# Mutational analysis of a minibinder against a coronavirus 229E peptidase domain

The starting design was a 65-residue, three-helix minibinder, modelled with helices 1 and 3 against the Peptidase C16 domain of human coronavirus 229E replicase polyprotein 1a.

Target sequence: VNSIFDIETVDVKHDVSPFEMPFEELNGLKILKQLDNNCWVNSVMLQIQLTGILDGDYAMQFFKMGRVAKMIERCYTAEQCIRGAMGDVGLCMYRLLKDLHTGFMVMDYKCSCTSGRLEESGAVLFCTPTKKAFPYGTCLNCNAPRMCTIRQLQGTIIFVQQKPEPVNPVSFVVKPVCSSIFRGAVSCGHYQTNIYSQNLCVDGFGVNKIQPWTNDALNTICIKDADYNAKVEISVTPIKNTVDTTPKEEFVV

Starting binder sequence: GSIRITDKQEARLYMEMLKDKAKKIEKKGNLSDGEKKAVEKIKKLYEALENGDTSVTVDQVYAVL

The two are predicted to dock like this:
């Protein structure tokens, strides 16, 4: 038995995966050190860790054991880009998570001609989990936006913002666990992650307190283990199409 | 609002959303006339974004999702 010769094949250990990246630990979280434009990967990985949304994924099992490369490779595969390129956190999160059904949202809506209830199930939704009414979809009969309010929100959902705006987390129906922030121009910006339970803003350069004056536009809003039910019917100010209704014969469905 | 989608990298997210929505509707089968029109609109928005048409807006995309 020549186990010593097996040791001499240590050269294979020098073939490091291009997805191997140095990281540090903070309060049980693995945080990639900044290199090669990996800030978006770092933010994706932090959000996955903080929500637990991919805990059943086999690559995440290796990640938890300190073998980060497989999960990082999942991110680059999802974005269809290579190390050194800047990926999009929202697209990556969507592609990683779109087949999961970790959460559920019920909305009441009104448009100019009808009212109803919408239900969405999944892991990624494209709206803000706000207490206020918001437009979501369009009524096919009247072509007015559906003005929705959240009735119920359950489970774990990543809300990806269509256009980040300054928002205050207090305005959400559930307190988020974390959010991604993007600062700067699309081609040359930087991602950071807010961790709300610790009041920290984290990236590969370090850890800071969340700065109140920034109220930065949140790229994502991550909610974990929600169990929200509206106790009071939330009034929606309807779009006043009745003022604009005329006897014209427009299309009807 | 009426914010135009002019950046090619940003357009990739909206294109993925549109594609997945169309697939979801088509997979139901037995589509109503309204659903058929919705799929047609989604595919037109997808093609416009793919071709770099800068007139497509965020509101237009979200209206069909």
């Amino acid at each position: 038995v020549n186990s010593i010769f097996d040791i001499e094949t240590v050269d294979v250990k020098h073939d490091v995966s291009p997805f191997e990246m140095p990281f540090e630990e903070l309060n049980g979280l693995k945080i990639l050190k900044q290199l090669d434009n990996n800030c978006w990967v770092n933010s994706v990985m932090l959000q996955i860790q903080l929500t637990g949304i991919l805990d059943g994924d086999y690559a995440m099992q290796f990640f938890k054991m300190g073998r980060v490369a497989k999960m990082i490779e999942r991110c680059y595969t999802a974005e269809q880009c290579i190390r050194g390129a800047m990926g999009d956190v929202g697209l990556c999160m969507y592609r990683l998570l779109k087949d999961l059904h970790t959460g559920f949202m019920v909305m009441d809506y009104k448009c100019s001609c009808t009212s109803g209830r919408l239900e969405e199930s999944g892991a990624v939704l494209f709206c803000t989990p706000t207490k206020k009414a918001f437009p979501y979809g369009t009524c096919l009969n009247c072509n007015a936006p559906r003005m929705c309010t959240i009735r119920q929100l359950q489970g774990t959902i990543i809300f990806v913002q269509q256009k980040p705006e300054p928002v205050n987390p207090v305005s959400f129906v559930v307190k988020p666990v974390c959010s991604s922030i993007f600062r700067g121009a699309v081609s040359c910006g930087h991602y950071q992650t807010n961790i709300y339970s610790q009041n920290l803003c984290v990236d590969g350069f370090g850890v800071n307190k969340i700065q109140p004056w920034t109220n930065d536009a949140l790229n994502t809003i991550c909610i974990k283990d929600a169990d929200y039910n509206a106790k009071v019917e939330i009034s929606v100010t309807p779009i006043k199409n009745t003022v604009d209704t005329t006897p014209k014969e427009e299309f009807v469905v | 609002g009426s914010i135009r989608i002019t950046d090619k990298q940003e357009a990739r997210l909206y294109m993925e959303m549109l594609k997945d929505k169309a697939k979801k509707i088509e997979k139901k089968g037995n589509l109503s006339d309204g659903e058929k029109k919705a799929v047609e609109k989604i595919k037109k928005l997808y093609e416009a974004l793919e071709n770099g048409d800068t007139s497509v807006t965020v509101d237009q995309v979200y209206a069909v999702l």

On binder helix 1, Leu13 and Met17 met the target's Phe126, while Arg12, Glu16 and Asp20 formed salt bridges to the target's Glu79, Arg95 and Lys98. On helix 3, Tyr62 lay against target Phe126 and Gln162.

All structures and effects on binding were computational predictions, not measurements. Each step mutated the parent, the best binder up to that point.

## 1. I3E, E16Y and A63Q

Binder Ile3 touched target Lys163, and Ala63 grazed target Gly137 and Thr138. Glu16 lay against target Leu91 and Tyr94 and paired with Arg95 and Lys98. One would expect the variant to bind much more weakly than the parent. It could not be placed reliably, possibly because tyrosine cannot replace glutamate's salt bridges.

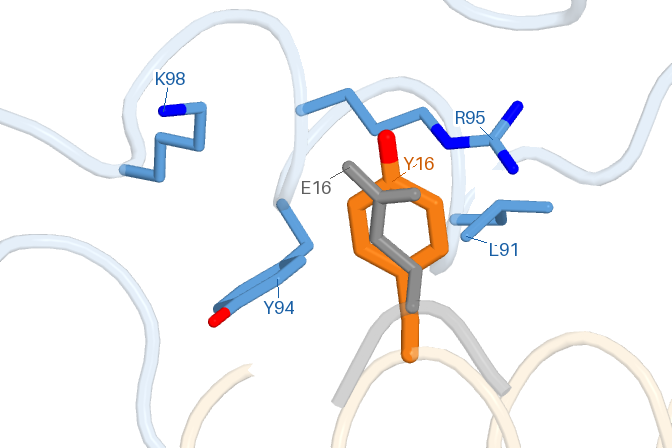
E16Y is shown with the old side chain gray, the new one orange, and target Leu91, Tyr94, Arg95 and Lys98 blue. Dashes in these pictures mark polar contacts in a single prediction; the text follows the consensus of the predictions, so the two can differ.

## 2. D7S and D20L

Binder Asp7 rested on target Val186, while Asp20 hydrogen-bonded to target Tyr94 and paired with Lys98. The mutations were expected to weaken binding greatly. No dependable arrangement emerged. Leucine can make neither of Asp20's polar interactions, although D7S may also have contributed.

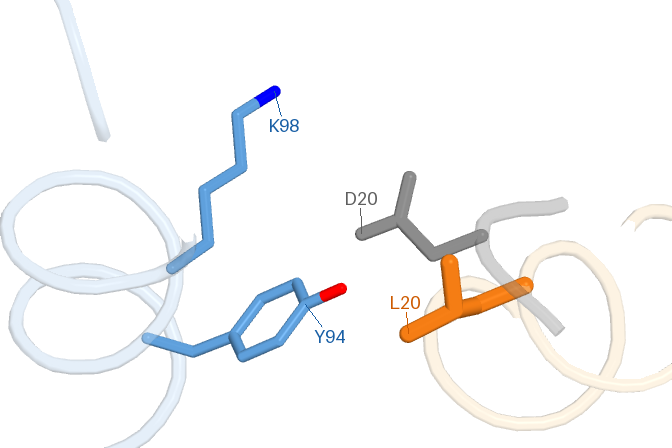
D20L is shown beside target Tyr94 and Lys98.

## 3. I3A, R12S and E16I

Binder Ile3 contacted target Lys163, Arg12 paired with target Glu79, and Glu16 with target Arg95 and Lys98. Predicted binding deteriorated sharply versus the parent. The binder's position became uncertain, plausibly because helix 1 lost charges that matched the target.

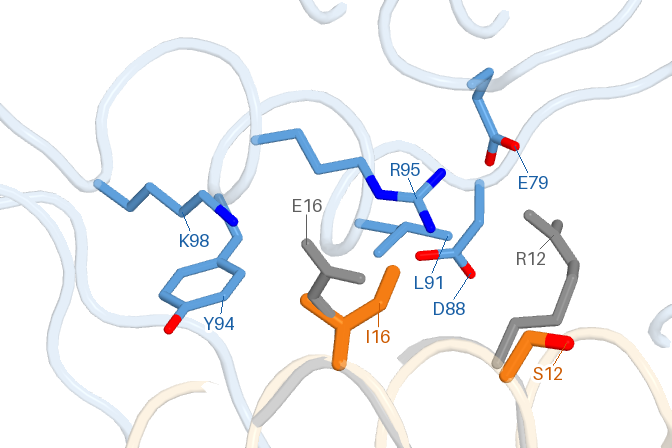
E16I and R12S are overlaid on the parent's pose near target Glu79, Leu91, Arg95 and Lys98.

## 4. L13F and Y14F

Binder Leu13 sat against target Gly90, Leu91 and Phe126, whereas Tyr14 only brushed target Gln162. One would expect far weaker binding from this variant. Its placement was unreliable, and a rigid ring at position 13 may have fitted poorly despite being hydrophobic.

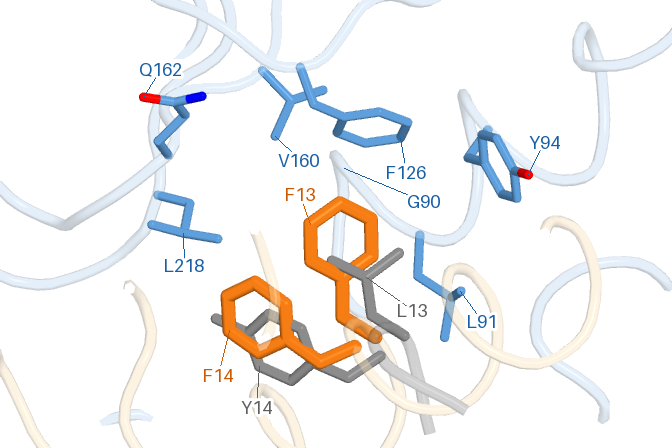
L13F and Y14F appear with target Gly90, Leu91, Phe126 and Gln162.

## 5. D20W and G34I

Binder Asp20 engaged target Tyr94 and Lys98, and Gly34, on helix 2, grazed target Leu140. The pair was expected to weaken binding. The complex was poorly defined. As in step 2, losing the carboxylate at position 20 was a plausible cause.

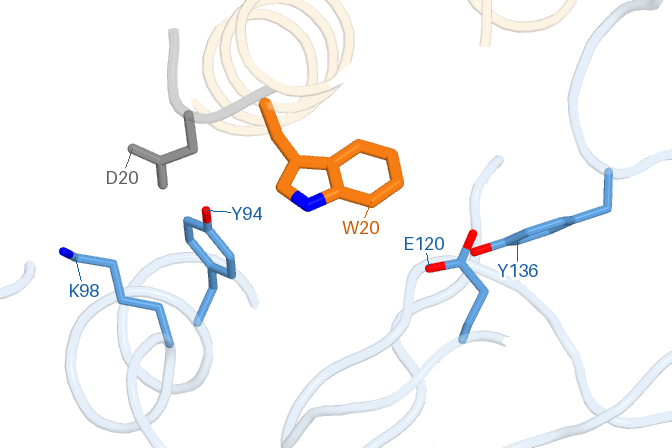
D20W appears with target Tyr94, Lys98, Glu120 and Tyr136.

## 6. I3E and M17K

Binder Ile3 lay on target Lys163, and Met17 on target Phe126. Computed binding fell far below the parent's. No trustworthy pose resulted, perhaps because burying a charged lysine at a hydrophobic contact is costly.

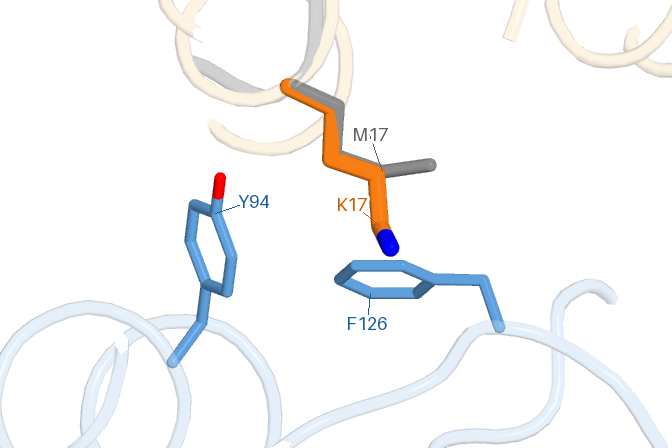
M17K is overlaid on the parent's pose beside target Tyr94 and Phe126.

## 7. T6K and E10D

Neither Thr6, in the binder's opening loop, nor Glu10, on helix 1, touched the target consistently. One would expect this variant to bind much more tightly, and it became the parent. Lys6 found no regular partner, and Asp10 sat near the like-charged target Asp88, so the contacts did not explain the gain.

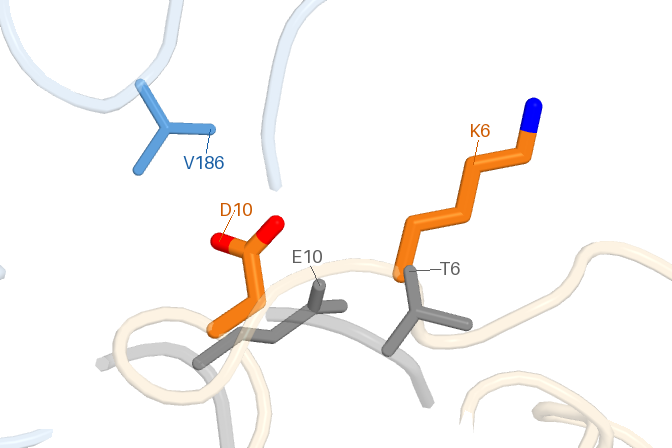
E10D and T6K are shown with target Val186.

## 8. K24E and V58L

Binder Lys24, on helix 1, had no lasting contact, while Val58, on helix 3, now rested on target Lys163. The mutations were expected to weaken binding substantially. The binder shifted: Leu58 only skimmed target Gln162, Ile3 left target Lys163, and Met17 gained target Tyr94. Glu24 remained unengaged. The larger leucine may have disturbed the fit.

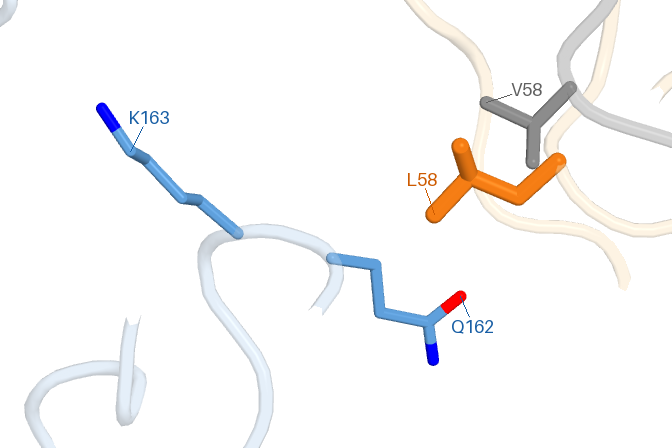
V58L appears beside target Gln162 and Lys163.

## 9. R12N, L13W and K37L

Binder Arg12 bonded to target Glu79, Leu13 contacted target Leu91, Tyr94 and Phe126, and Lys37, on helix 2, had no regular partner. Predicted binding deteriorated severely. The pose was unresolved, and both crowding by tryptophan and the lost salt bridge were possible reasons.

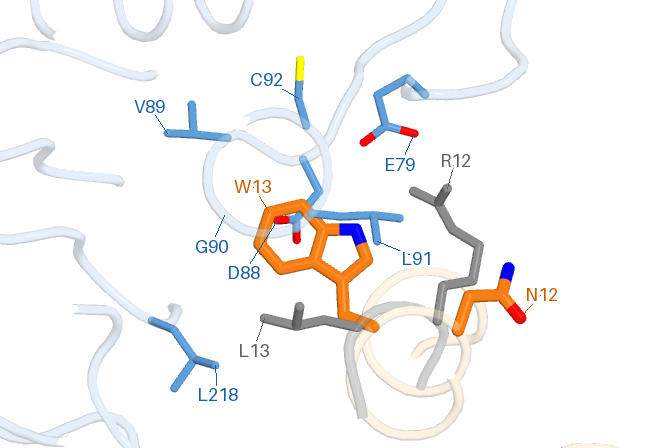
L13W and R12N are overlaid on the parent's pose near target Glu79, Gly90 and Leu91.

## 10. I3R, L13A and L65E

Binder Ile3 touched target Lys163, Leu13 occupied the same hydrophobic patch, and the terminal Leu65 brushed target Tyr136 and Gly137. One would expect much weaker binding than the parent's. The variant had no reliable placement. Alanine may have underfilled a site that aromatic rings overfilled, although position 13 was never changed alone.

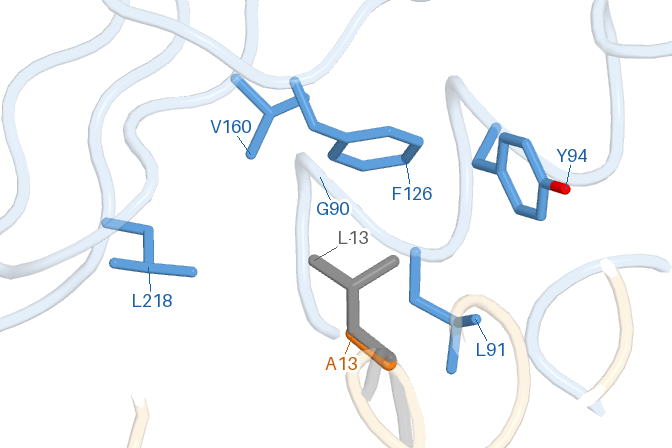
L13A is overlaid on the parent's pose among target Leu91, Tyr94, Phe126 and Val160.

## 11. D7N and D59W

In this parent, neither the loop residue Asp7 nor Asp59, on helix 3, held a target contact. The mutations were expected to improve binding, and both were carried forward. Asn7 touched target Val186 and hydrogen-bonded to the Asp216 backbone, while Trp59 lay on target Pro135. Binder Asp10 also gained contacts with target Ala217 and Leu218, and Tyr14 with the latter. Aromatic rings stack well on proline, but either mutation could have supplied the benefit.

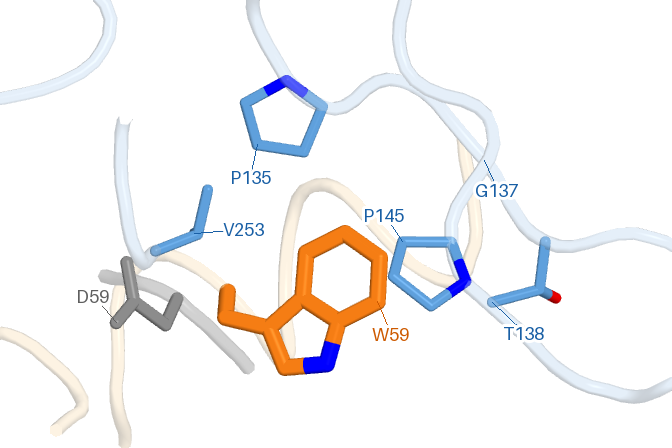
D59W is shown with target Pro135, Gly137, Thr138 and Pro145.

## 12. G1L, Q9M and A63Y

Binder Gly1 was unengaged, Gln9 rested on target Asp88 and Val186, and Ala63's backbone hydrogen-bonded to target Thr138. Modelled binding dropped steeply versus the parent. Met9 lay along target Met86, Gly87 and Asp88, and Tyr63 reached target Pro145. However, the binder shifted and lost hydrogen bonds to the backbones of target Thr138, Asp216 and Leu218, which probably outweighed the new packing.

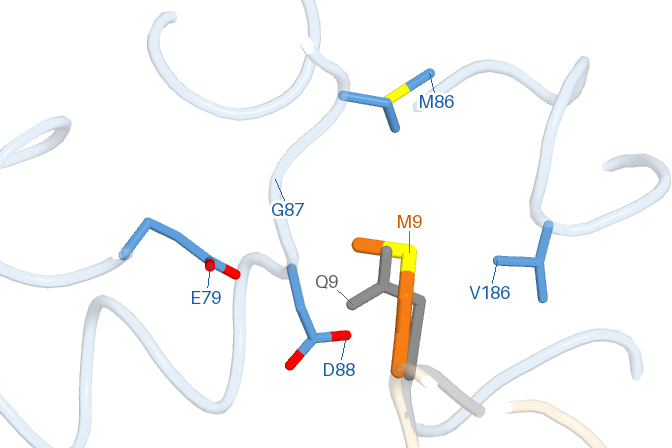
Q9M appears with target Met86, Gly87, Asp88 and Val186.

## 13. K6T, M15R and Y46W

Binder Lys6 (loop), Met15 (helix 1) and Tyr46 (helix 2) all lacked persistent target contacts. One would expect the variant to bind more tightly, and it became the parent. The new residues were also unengaged, but binder Asp10 gained a salt bridge to target Lys163, suggesting an indirect effect. The return to Thr6 indicated that lysine was dispensable there in this background.

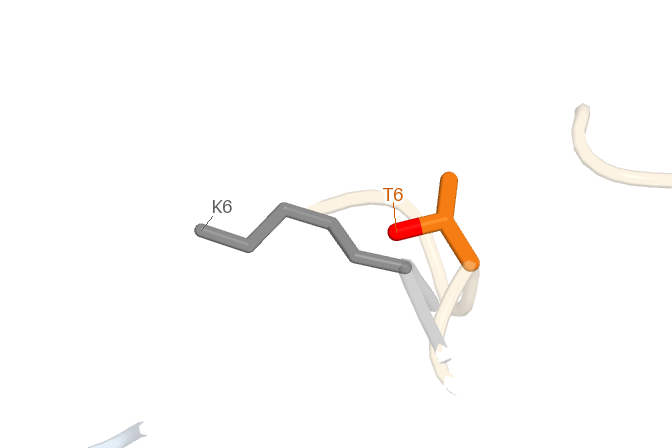
K6T is shown with no target residue close enough to draw.

## 14. G1E, W59Y and L65I

Binder Gly1 had no regular partner, Trp59 lay on target Pro135 and Pro145, and Leu65 on target Tyr136. The mutations were expected to leave binding about as it was, and the parent was retained. Ile65 kept its contact, whereas Tyr59 only grazed target Pro135. Full packing on the prolines thus seemed inessential, unless the other mutations compensated.

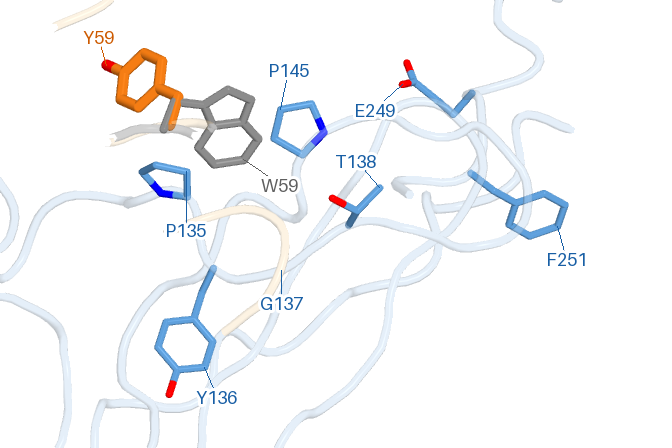
W59Y appears with target Pro135, Tyr136 and Pro145.

## 15. E16Q and Y62Q

Binder Glu16 paired with target Arg95 and Lys98. Tyr62 contacted target Phe126, Tyr136 and Gln162 and shared a backbone hydrogen bond with Gly137. Predicted binding deteriorated greatly. No clear pose remained, consistent with losing a charge, an aromatic surface, or both.

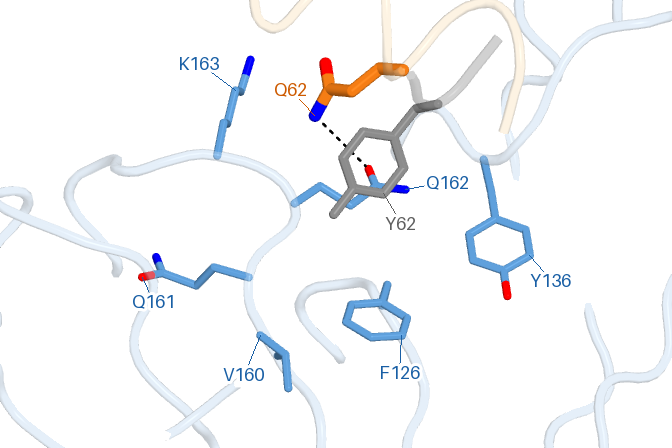
Y62Q is shown among target Phe126, Tyr136 and Gln162.

## 16. Q9R and D10V

Binder Gln9 touched target Asp88 and Val186, while Asp10 paired with target Lys163 and hydrogen-bonded to the Leu218 backbone. One would expect this variant to bind far more weakly. Arg9 kept its neighbours and bonded to the backbone of target Met86, but Val10 merely touched target Gln162, and binder Asp20 and Trp59 lost some packing. Removal of Asp10's polar interactions was the likelier cause.

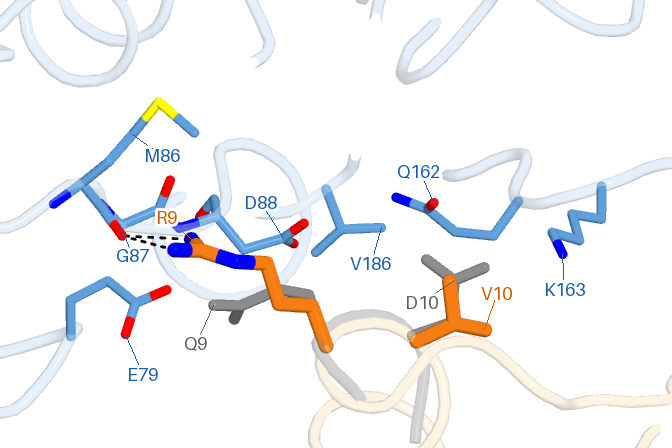
Q9R and D10V appear with target Met86, Asp88, Gln162, Lys163 and Val186.

## 17. E16D and V64I

Binder Glu16 lay across target Leu91 and Tyr94 and reached Arg95 and Lys98, while Val64, on helix 3, had no consistent contact. The pair was expected to weaken binding severely. The pose became uncertain. Aspartate kept the charge but may have been too short, though V64I could have contributed.

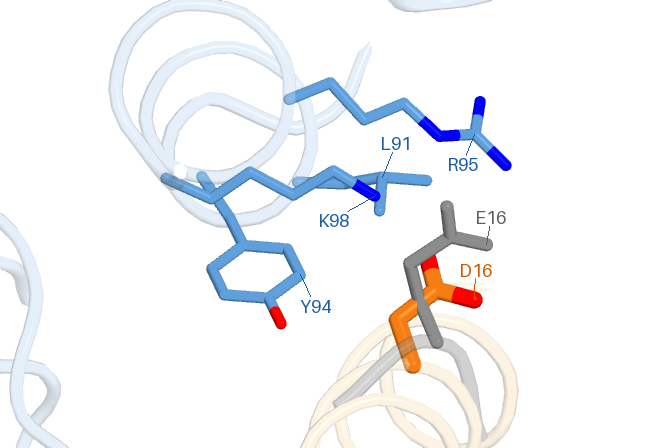
E16D is overlaid on the parent's pose beside target Leu91, Tyr94, Arg95 and Lys98.

## Final design and interface preferences

The best design came from step 13. It differed from the start by D7N, E10D, M15R, Y46W and D59W, and was predicted to bind much more tightly, with a confidently modelled interface.

Final binder sequence: GSIRITNKQDARLYREMLKDKAKKIEKKGNLSDGEKKAVEKIKKLWEALENGDTSVTVWQVYAVL

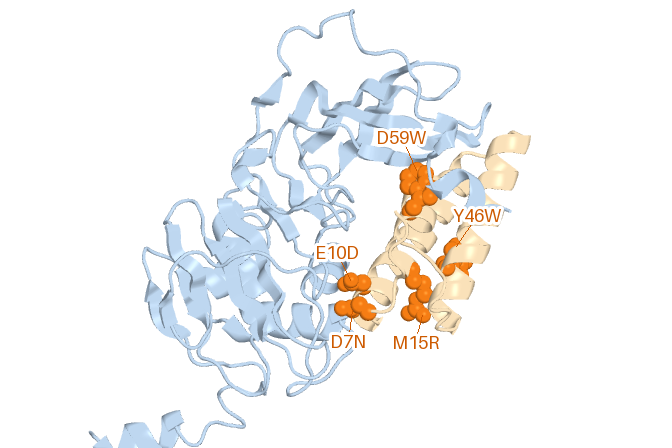
The final complex shows the target in pale blue, the binder in pale orange, and side chains that differ from the start as orange spheres.

Because mutations always came in groups, preferences at single positions remained inferences. On binder helix 1, the predictions favored a medium-sized aliphatic residue at 13 and a hydrophobic one at 17, against the target patch around Phe126. They favored matched charges around that core: Arg12 for target Glu79, a full-length Glu16 for target Arg95 and Lys98, Asp20 for target Tyr94 and Lys98, and Asp10 for target Lys163 and the Leu218 backbone.

Elsewhere, they favored an aromatic residue at binder position 62, backbone hydrogen bonds from 62 and 63 to target Gly137 and Thr138, and possibly an amide at 7 for the target Asp216 backbone. Binder positions 59 and 65 tolerated similar side chains. The predictions disfavored removing the paired charges, shortening Glu16, resizing Leu13, placing a charge at 17, and adding peripheral bulk that shifted the binder.